# Substitutions in a nanobody against a DUF1805 domain-containing protein

This site on the DUF1805 domain-containing protein from Desulfurococcaceae poses a mixed chemical problem. A strand offers backbone hydrogen bonds and aliphatic side chains, while nearby helices set glutamates among nonpolar residues. A binder has to cover the greasy surface without leaving polar groups buried and unpaired.

All structures here are modeled, and every statement about binding is a prediction drawn from those models rather than a measurement.

Target sequence: MESSELVRVKKIVVGGKTLTGIEVSLPNSPPAVILIGEKGFAMCGLLDIQAAERLGVAAVKVSGVRSVEDMLGKEISDATVKAREQGLLKGVKLVEVVDKL

Starting nanobody: EVQLVESGGGLVQPGGSLRLSCAASGFTISDYYMSWVRQAPGKGLEWIGEILTNGVTIYNPSLKSLVTISRDNSKNTLYLQMNSLRAEDTATYYCTANPEIYIYDAEGAEYWGQGTTVTVSS

In silico complex, binder last:
């Protein structure tokens, strides 16, 4: 019971595709939030996008989020080169390009 | 028992505005992902937009400037405001509810209302 409350998994359906949202409860902090697509992922402000850049993966950051729903409604604040090549651009509201993850 | 009842449809002139309502019962509207979908005569379903549980709204890009989705949690009611209506907006409009997020997916909803018909004609 409590372990399932520590990790919440949310299903997002976009144009027939399924993406996975993960929220991990943390002490004295907003949850860690990740949205996982087929080709890339979106991270909350707690994760290190420079590490994702060094790995050459498609990743975007959306800062100031408390949930997957928050993440979808806010703008991309940073993006790896691979993510930008896929059309995941800084300043764009994530939900408008979520099908590109 | 989950029920969705749309209202507010009718005849409106081109350029006019209309607000549709969807009264929900059997659940708390803010716990669900609520959407509007429409079907023009002889056409397929078209997803209009969705309001997420936290109040974030998402719209079909082709309709984004013409519609606004809102809700009143105290009345357990979802709304669709439509402006600058055109003949091609003639359709049956459906309210939907889903425990999961459905984006740009007109057919995926778990619960559907019976629809309210909007006719845009001079």
């Amino acid at each position: 019971m409590e372990s399932s409350e520590l990790v919440r998994v949310k299903k997002i359906v976009v144009g027939g595709k399924t993406l996975t949202g993960i929220e991990v409860s943390l002490p004295n902090s907003p949850p860690a939030v990740i949205l996982i697509g087929e080709k890339g992922f979106a991270m909350c402000g707690l994760l290190d996008i420079q590490a994702a850049e060094r790995l050459g993966v498609a990743a975007v950051k959306v800062s100031g989020v408390r949930s997957v729903e928050d993440m979808l409604g806010k703008e991309i604040s940073d993006a790896t080169v691979k993510a930008r090549e896929q059309g995941l651009l800084k300043g764009v509201k994530l939900v408008e390009v979520v099908d590109k993850l | 028992e989950v029920q969705l009842v749309e209202s507010g449809g009718g005849l409106v002139q081109p350029g006019g505005s209309l607000r549709l309502s969807c009264a929900a019962s059997g659940f708390t509207i803010s716990d669900y992902y609520m959407s509007w979908v429409r079907q023009a005569p002889g056409k397929g379903l078209e997803w209009i937009g969705e309001i997420l549980t936290n109040g974030v709204t998402i719209y079909n890009p082709s309709l984004k400037s013409l519609v606004t989705i809102s809700r009143d949690n105290s009345k357990n009611t979802l709304y669709l405001q439509m402006n600058s209506l055109r003949a091609e907006d003639t359709a049956t409009y459906y309210c939907t509810a889903n425990p999961e997020i459905y984006i740009y997916d007109a057919e995926g909803a778990e619960y559907w209302g019976q629809g309210t018909t909007v006719t845009v004609s001079s």

Numbering is sequential along each chain, not an antibody scheme. In the starting design, the first running best, CDR3 lies along target Lys11 to Gly15. CDR1 and CDR2 gather around target Glu69, and framework Lys64 forms a salt bridge with target Glu96.

## Candidate 1: N54F+D105Y

Binder Asn54 in CDR2 rests against target Glu69, and Asp105 in CDR3 grazes target Val13 and Gly16. With both made aromatic, computed binding goes down sharply. No reliable pose emerges, so the cost of either ring is unknown.

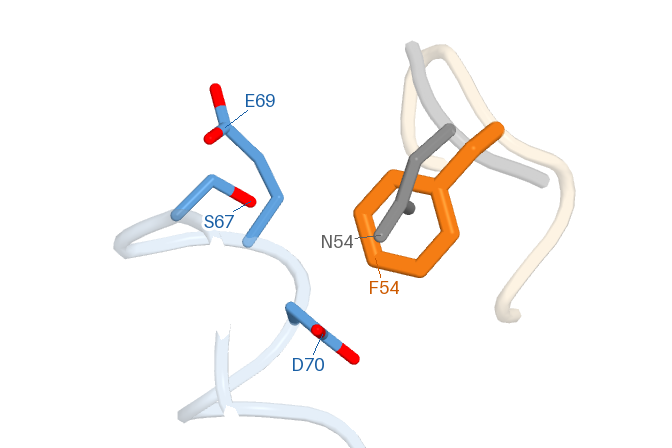
N54F near target Ser67, Glu69 and Asp70, with the old side chain gray, the new one orange and target residues blue. Dashes in these pictures mark polar contacts in a single prediction; only those that persist from model to model count as bonds in the text.

## Candidate 2: Y33R+L52K

Binder Tyr33 in CDR1 hydrogen-bonds to target Glu69, and both it and CDR2 Leu52 pack against that residue. The pair is computed to be strongly unfavorable, leaving the binding mode uncertain. Positive charge near a glutamate apparently cannot replace the original fit.

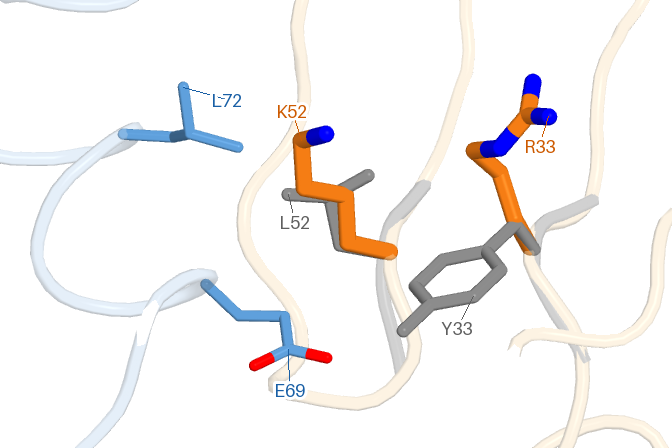
Y33R+L52K overlaid on the earlier pose, beside target Glu69 and Leu72.

## Candidate 3: D105N+A106P

In CDR3, Asp105 only brushes target Val13 and Gly16, while Ala106 has no consistent partner. Computed binding goes down, and the new contacts cannot be trusted. Proline may restrict the loop awkwardly, though its effect is not isolated.

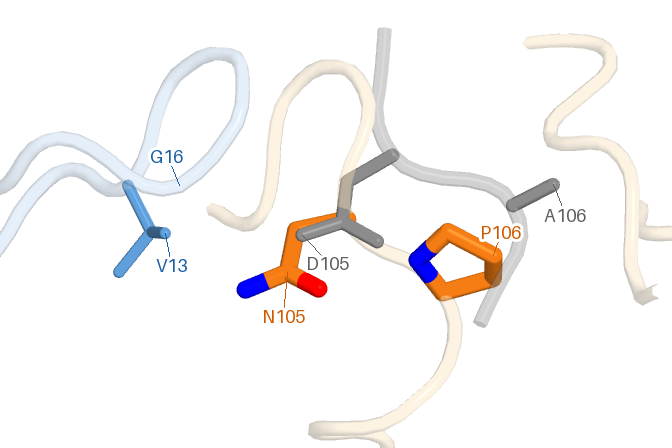
D105N+A106P with target Val13 and Gly16.

## Candidate 4: N54I+I101V

Binder Asn54 touches target Glu69. In CDR3, Ile101 packs against target Ile12 and pairs its backbone with that of target Val13. Computed binding drops steeply, with no dependable pose. Shortening Ile101 could loosen the packing, or a nonpolar residue at 54 could suit the glutamate poorly.

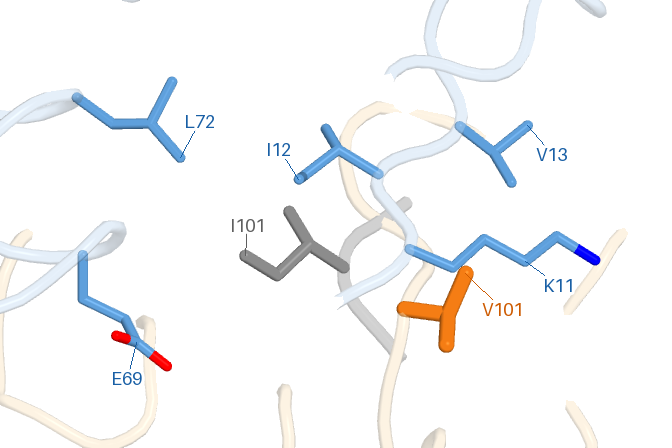
I101V overlaid on the earlier pose, near target Ile12, Val13 and Leu72.

## Candidate 5: Y102V+Y104G

CDR3 Tyr102 lies against target Val13, while Tyr104 skims target Val14, Gly15, Val95 and Glu96. Computed binding goes up, making this the running best.

Binder Val102 keeps the Val13 contact, Gly104 has no steady partner, and Ile103 loses its backbone hydrogen bond to target Gly15. These contacts do not explain the gain, although shedding two rings may let the loop settle more easily.

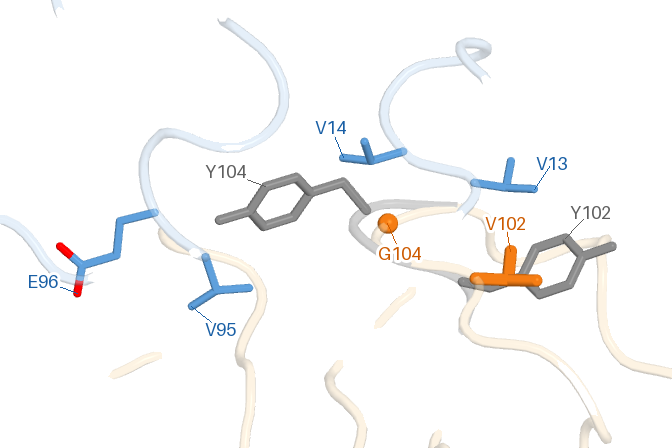
Y102V+Y104G with target Val13, Val14, Val95 and Glu96.

## Candidate 6: D105S

In the running best, CDR3 Asp105 has no lasting contact with the target. Serine is computed to be favorable and is carried forward. It makes no steady contact either, so the benefit is presumably indirect, perhaps through loop shape or less negative charge facing an acidic site.

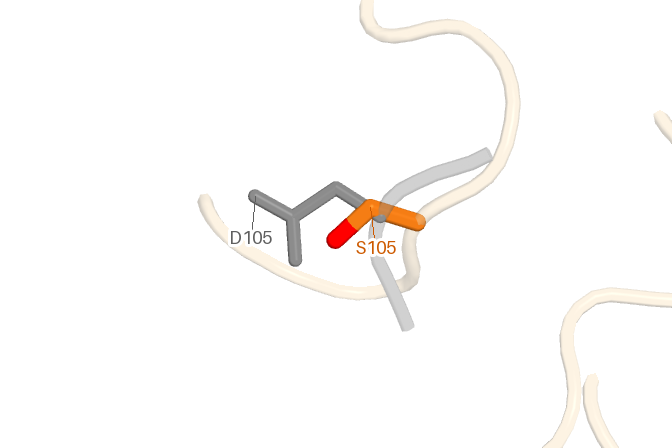
D105S, with no target residue close enough to draw.

## Candidate 7: V102Y+I103Y

Binder Val102 touches target Val13, while Ile103 bonds to the Val13 backbone and packs against target Val14. Two tyrosines send computed binding far down, and the pose becomes unreliable. Earlier designs accommodate Tyr102, so suspicion falls on crowding at 103.

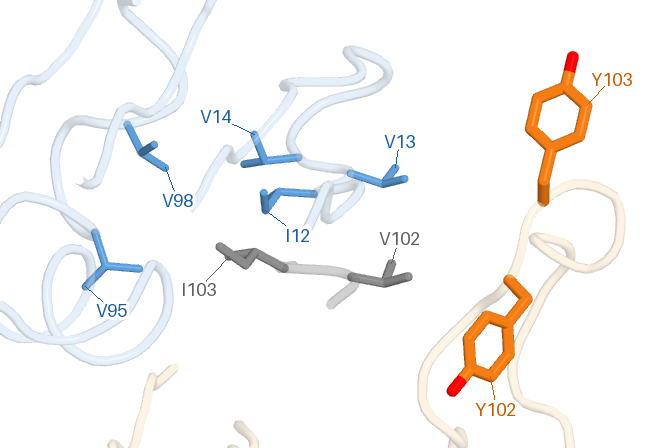
V102Y+I103Y overlaid on the earlier pose, near target Val13, Val14 and Val95.

## Candidate 8: I101S

Binder Ile101 now contacts target Ile12 and Leu72, bridging strand and helix, and retains its backbone bond to Val13. Serine alone is computed to be strongly unfavorable. No trustworthy complex results, probably because a small polar side chain cannot fill this hydrophobic space.

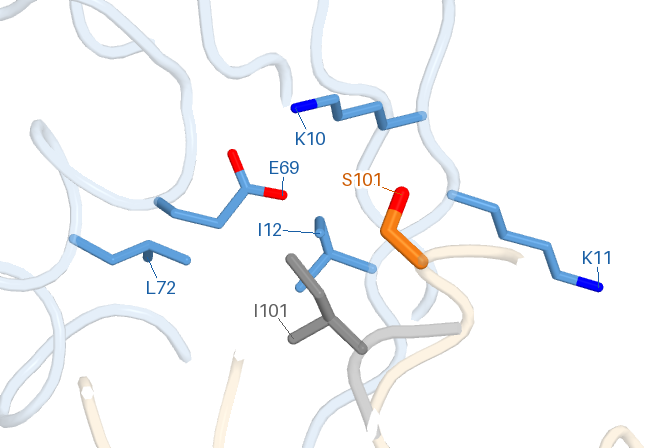
I101S among target Lys11, Ile12, Glu69 and Leu72.

## Candidate 9: Y33K

Binder Tyr33 donates a hydrogen bond to target Glu69. With lysine there, computed binding falls a long way and the nanobody's placement is uncertain. Lysine could form a salt bridge in principle, but the rigid ring likely positions its donor better than a flexible chain does.

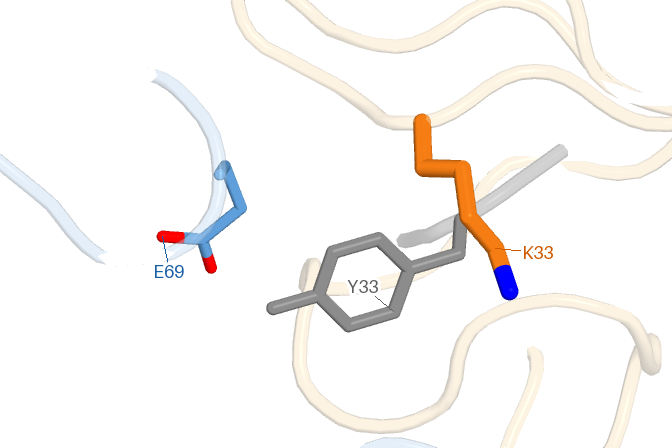
Y33K beside target Glu69.

## Candidate 10: L52E+I101A

Binder Leu52 leans on target Glu69, and Ile101 on target Ile12 and Leu72. This combination is computed to be highly unfavorable and yields no credible pose. Repulsion between glutamates and lost packing at 101 are both plausible causes.

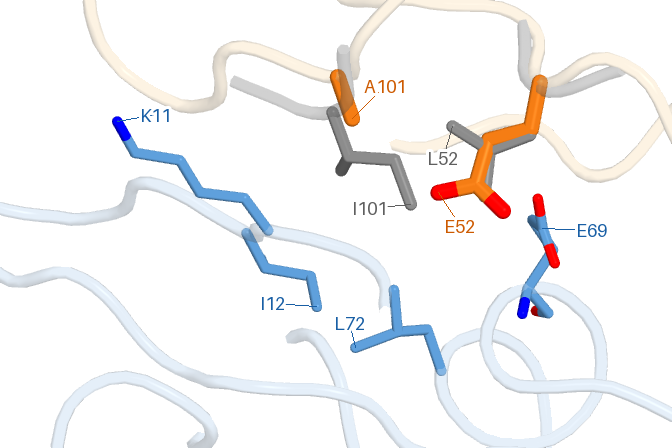
L52E+I101A overlaid on the earlier pose, with target Ile12, Glu69 and Leu72.

## Candidate 11: V56K+I101Y

CDR2 Val56 covers target Gly73, while binder Ile101 sits between target Ile12 and Leu72. Computed binding goes down heavily, without a well-defined complex. Tyrosine may be too large for that space, or lysine may sit poorly against the helix.

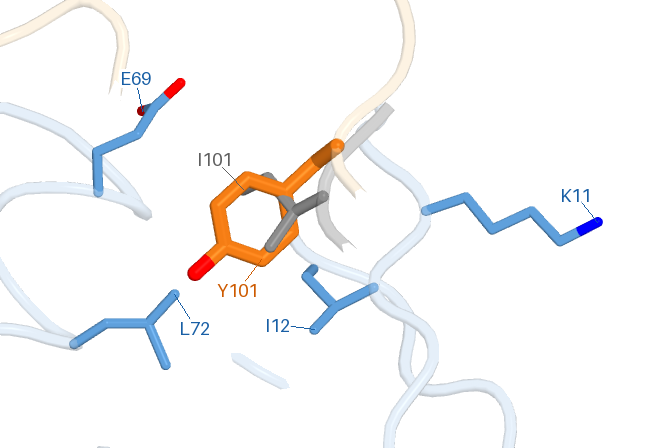
I101Y overlaid on the earlier pose, near target Ile12 and Leu72.

## Candidate 12: L52F+S105P

Binder Leu52 contacts target Glu69, and Ser105 has no regular partner. The pair is computed to be unfavorable.

Binder Phe52 nevertheless reaches both Glu69 and Leu72 of the target, while Pro105 stays unengaged. Binder Asn54 gains a hydrogen bond to target Asp70, and Ile103 adds packing against target Leu72 and Val95. The added contacts do not explain the loss, which might reflect strain from either substitution.

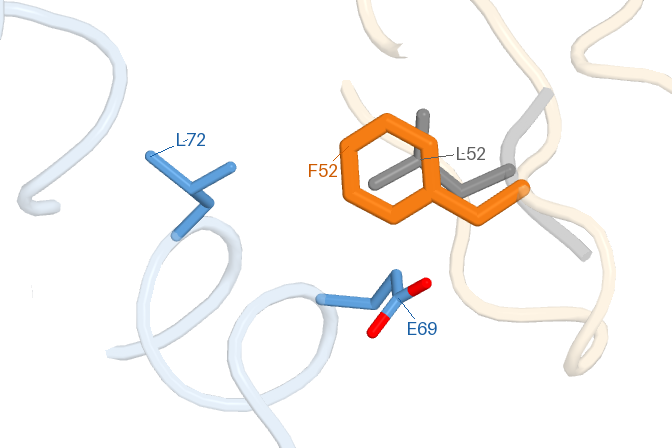
L52F beside target Glu69 and Leu72.

## Candidate 13: T53S+I103V

CDR2 Thr53 hardly reaches target Glu69, and binder Ile103 engages target Val13 and Val14. Trimming both takes computed binding down.

Binder Ser53 hydrogen-bonds to Glu69, and Val103 keeps the strand contacts while also touching target Val95. Nothing here clearly accounts for the decline, though valine may bury less nonpolar surface.

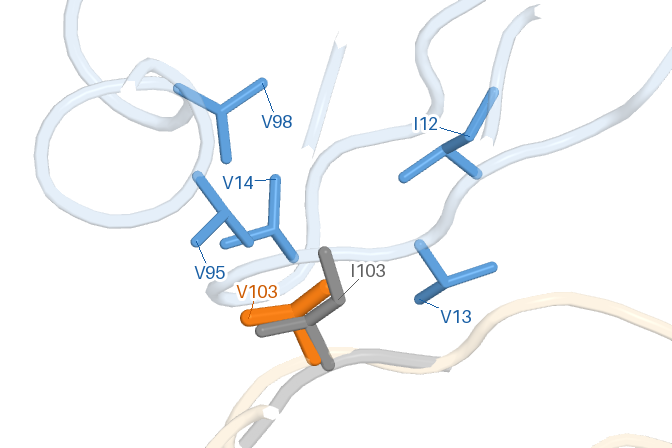
I103V with target Val13, Val14 and Val95.

## Candidate 14: T53W+I103W

Tryptophan replaces binder Thr53, at the fringe of target Glu69, and Ile103, against target Val13 and Val14. A large fall in computed binding follows, and no pose is convincing. As with tyrosine, a ring at 103 may not fit, but Trp53 could also interfere.

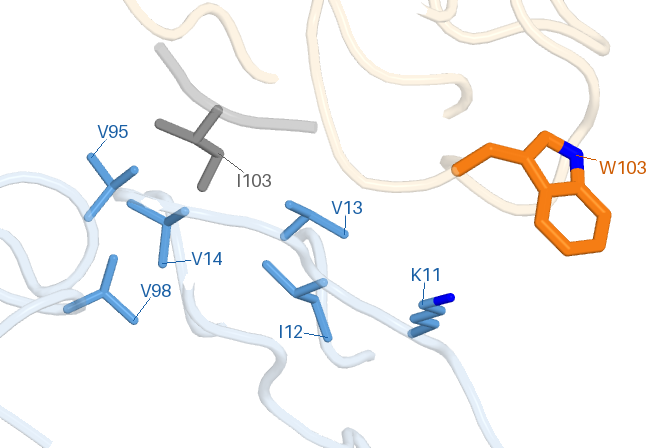
I103W overlaid on the earlier pose, among target Ile12, Val14, Val95 and Val98.

## Candidate 15: N54R+I101L

Binder Asn54 meets target Glu69, and Ile101 spans target Ile12 and Leu72. Computed binding is essentially unchanged, so the running best stands.

Binder Leu101 keeps the Ile12 packing and the backbone bond to target Val13, but loses Leu72. Binder Arg54 touches target Ser67 and Glu69, and both it and Thr53 form hydrogen bonds to Glu69 involving backbone atoms. Binder Ile103 gains target Ile12 and Val95. Leucine probably preserves enough aliphatic bulk, although the two substitutions could offset each other.

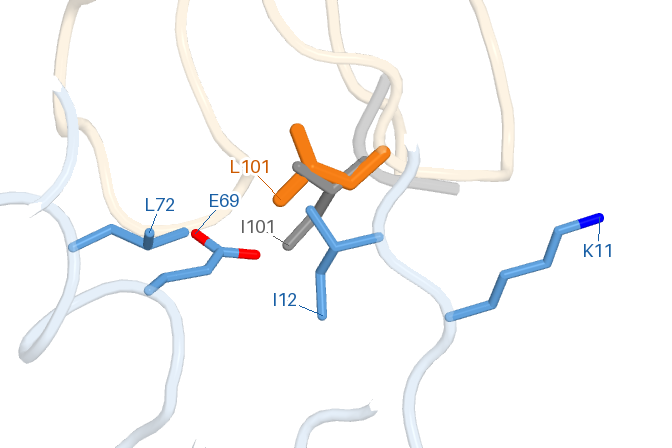
I101L with target Lys11, Ile12, Glu69 and Leu72.

## Candidate 16: I29F+I58V

CDR1 Ile29 has no persistent target contact, and CDR2 Ile58 packs against target Val95. Computed binding goes up, and both substitutions join the running best.

Binder Phe29 remains off the interface, and Val58 retains Val95. Nearby, binder Leu52 reaches target Leu72, and Thr57 gains a backbone hydrogen bond to target Lys93. CDR2 may seat more closely, though neither substitution can be credited alone.

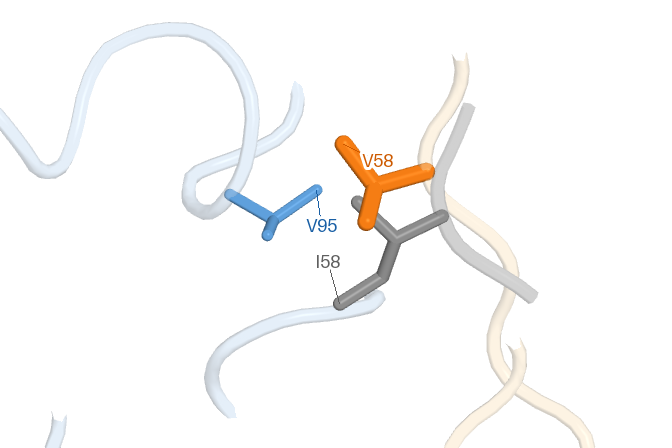
I58V beside target Val95.

## Candidate 17: Y33K+V102T

Binder Tyr33 packs against and hydrogen-bonds to target Glu69, while Val102 covers target Val13. The pair is computed to be very unfavorable, with the pose unresolved. Y33K could be sufficient, given its earlier effect alone, so little can be inferred about threonine.

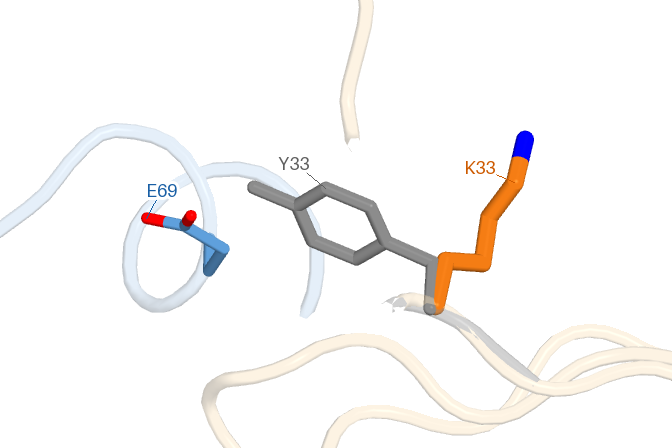
Y33K overlaid on the earlier pose, beside target Glu69.

## The resulting design

The overall best is candidate 16, carrying I29F+I58V+Y102V+Y104G+D105S. Its computed binding is far above that of the start, and its interface is modeled with confidence.

Final sequence: EVQLVESGGGLVQPGGSLRLSCAASGFTFSDYYMSWVRQAPGKGLEWIGEILTNGVTVYNPSLKSLVTISRDNSKNTLYLQMNSLRAEDTATYYCTANPEIVIGSAEGAEYWGQGTTVTVSS

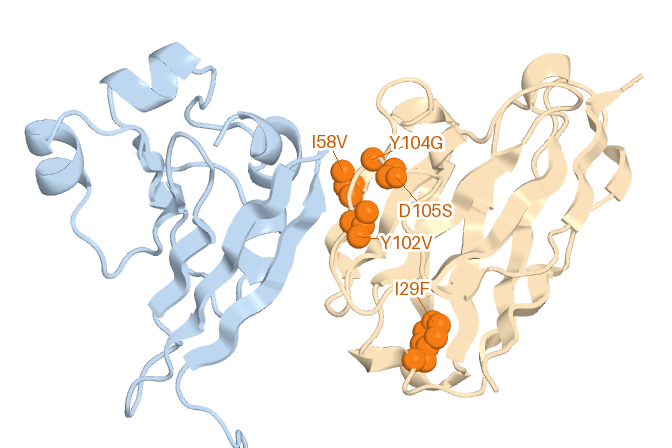
The whole final complex, with the target pale blue, the binder pale orange and side chains that differ from the start as orange spheres.

## What this target wants from a binder

Along the target strand, the predictions favor backbone pairing from binder positions 101 and 103 to target Val13, with medium-sized aliphatic side chains covering target Ile12 and Val14. Isoleucine suits both positions. Leucine appears tolerable at 101, whereas every candidate with a smaller or aromatic residue at either position loses computed binding. Valine suffices at 102, and the favored loop has small, neutral residues at 104 and 105.

At target Glu69, the predictions favor the hydrogen bond from binder Tyr33, flanked by Leu52 and Asn54. The remaining modeled contacts pair binder Val56 with target Gly73, Thr57 with Lys93, Val58 with Val95, Lys64 with Glu96, and Glu100 with Lys11.

The clearest things to avoid are lysine at binder position 33 and serine at 101, each computed to be strongly unfavorable alone. Proline at 105 or 106 is also suspect, though tested only alongside other substitutions. Overall, the predictions favor keeping the aliphatic and tyrosine anchors and adjusting the residues around them.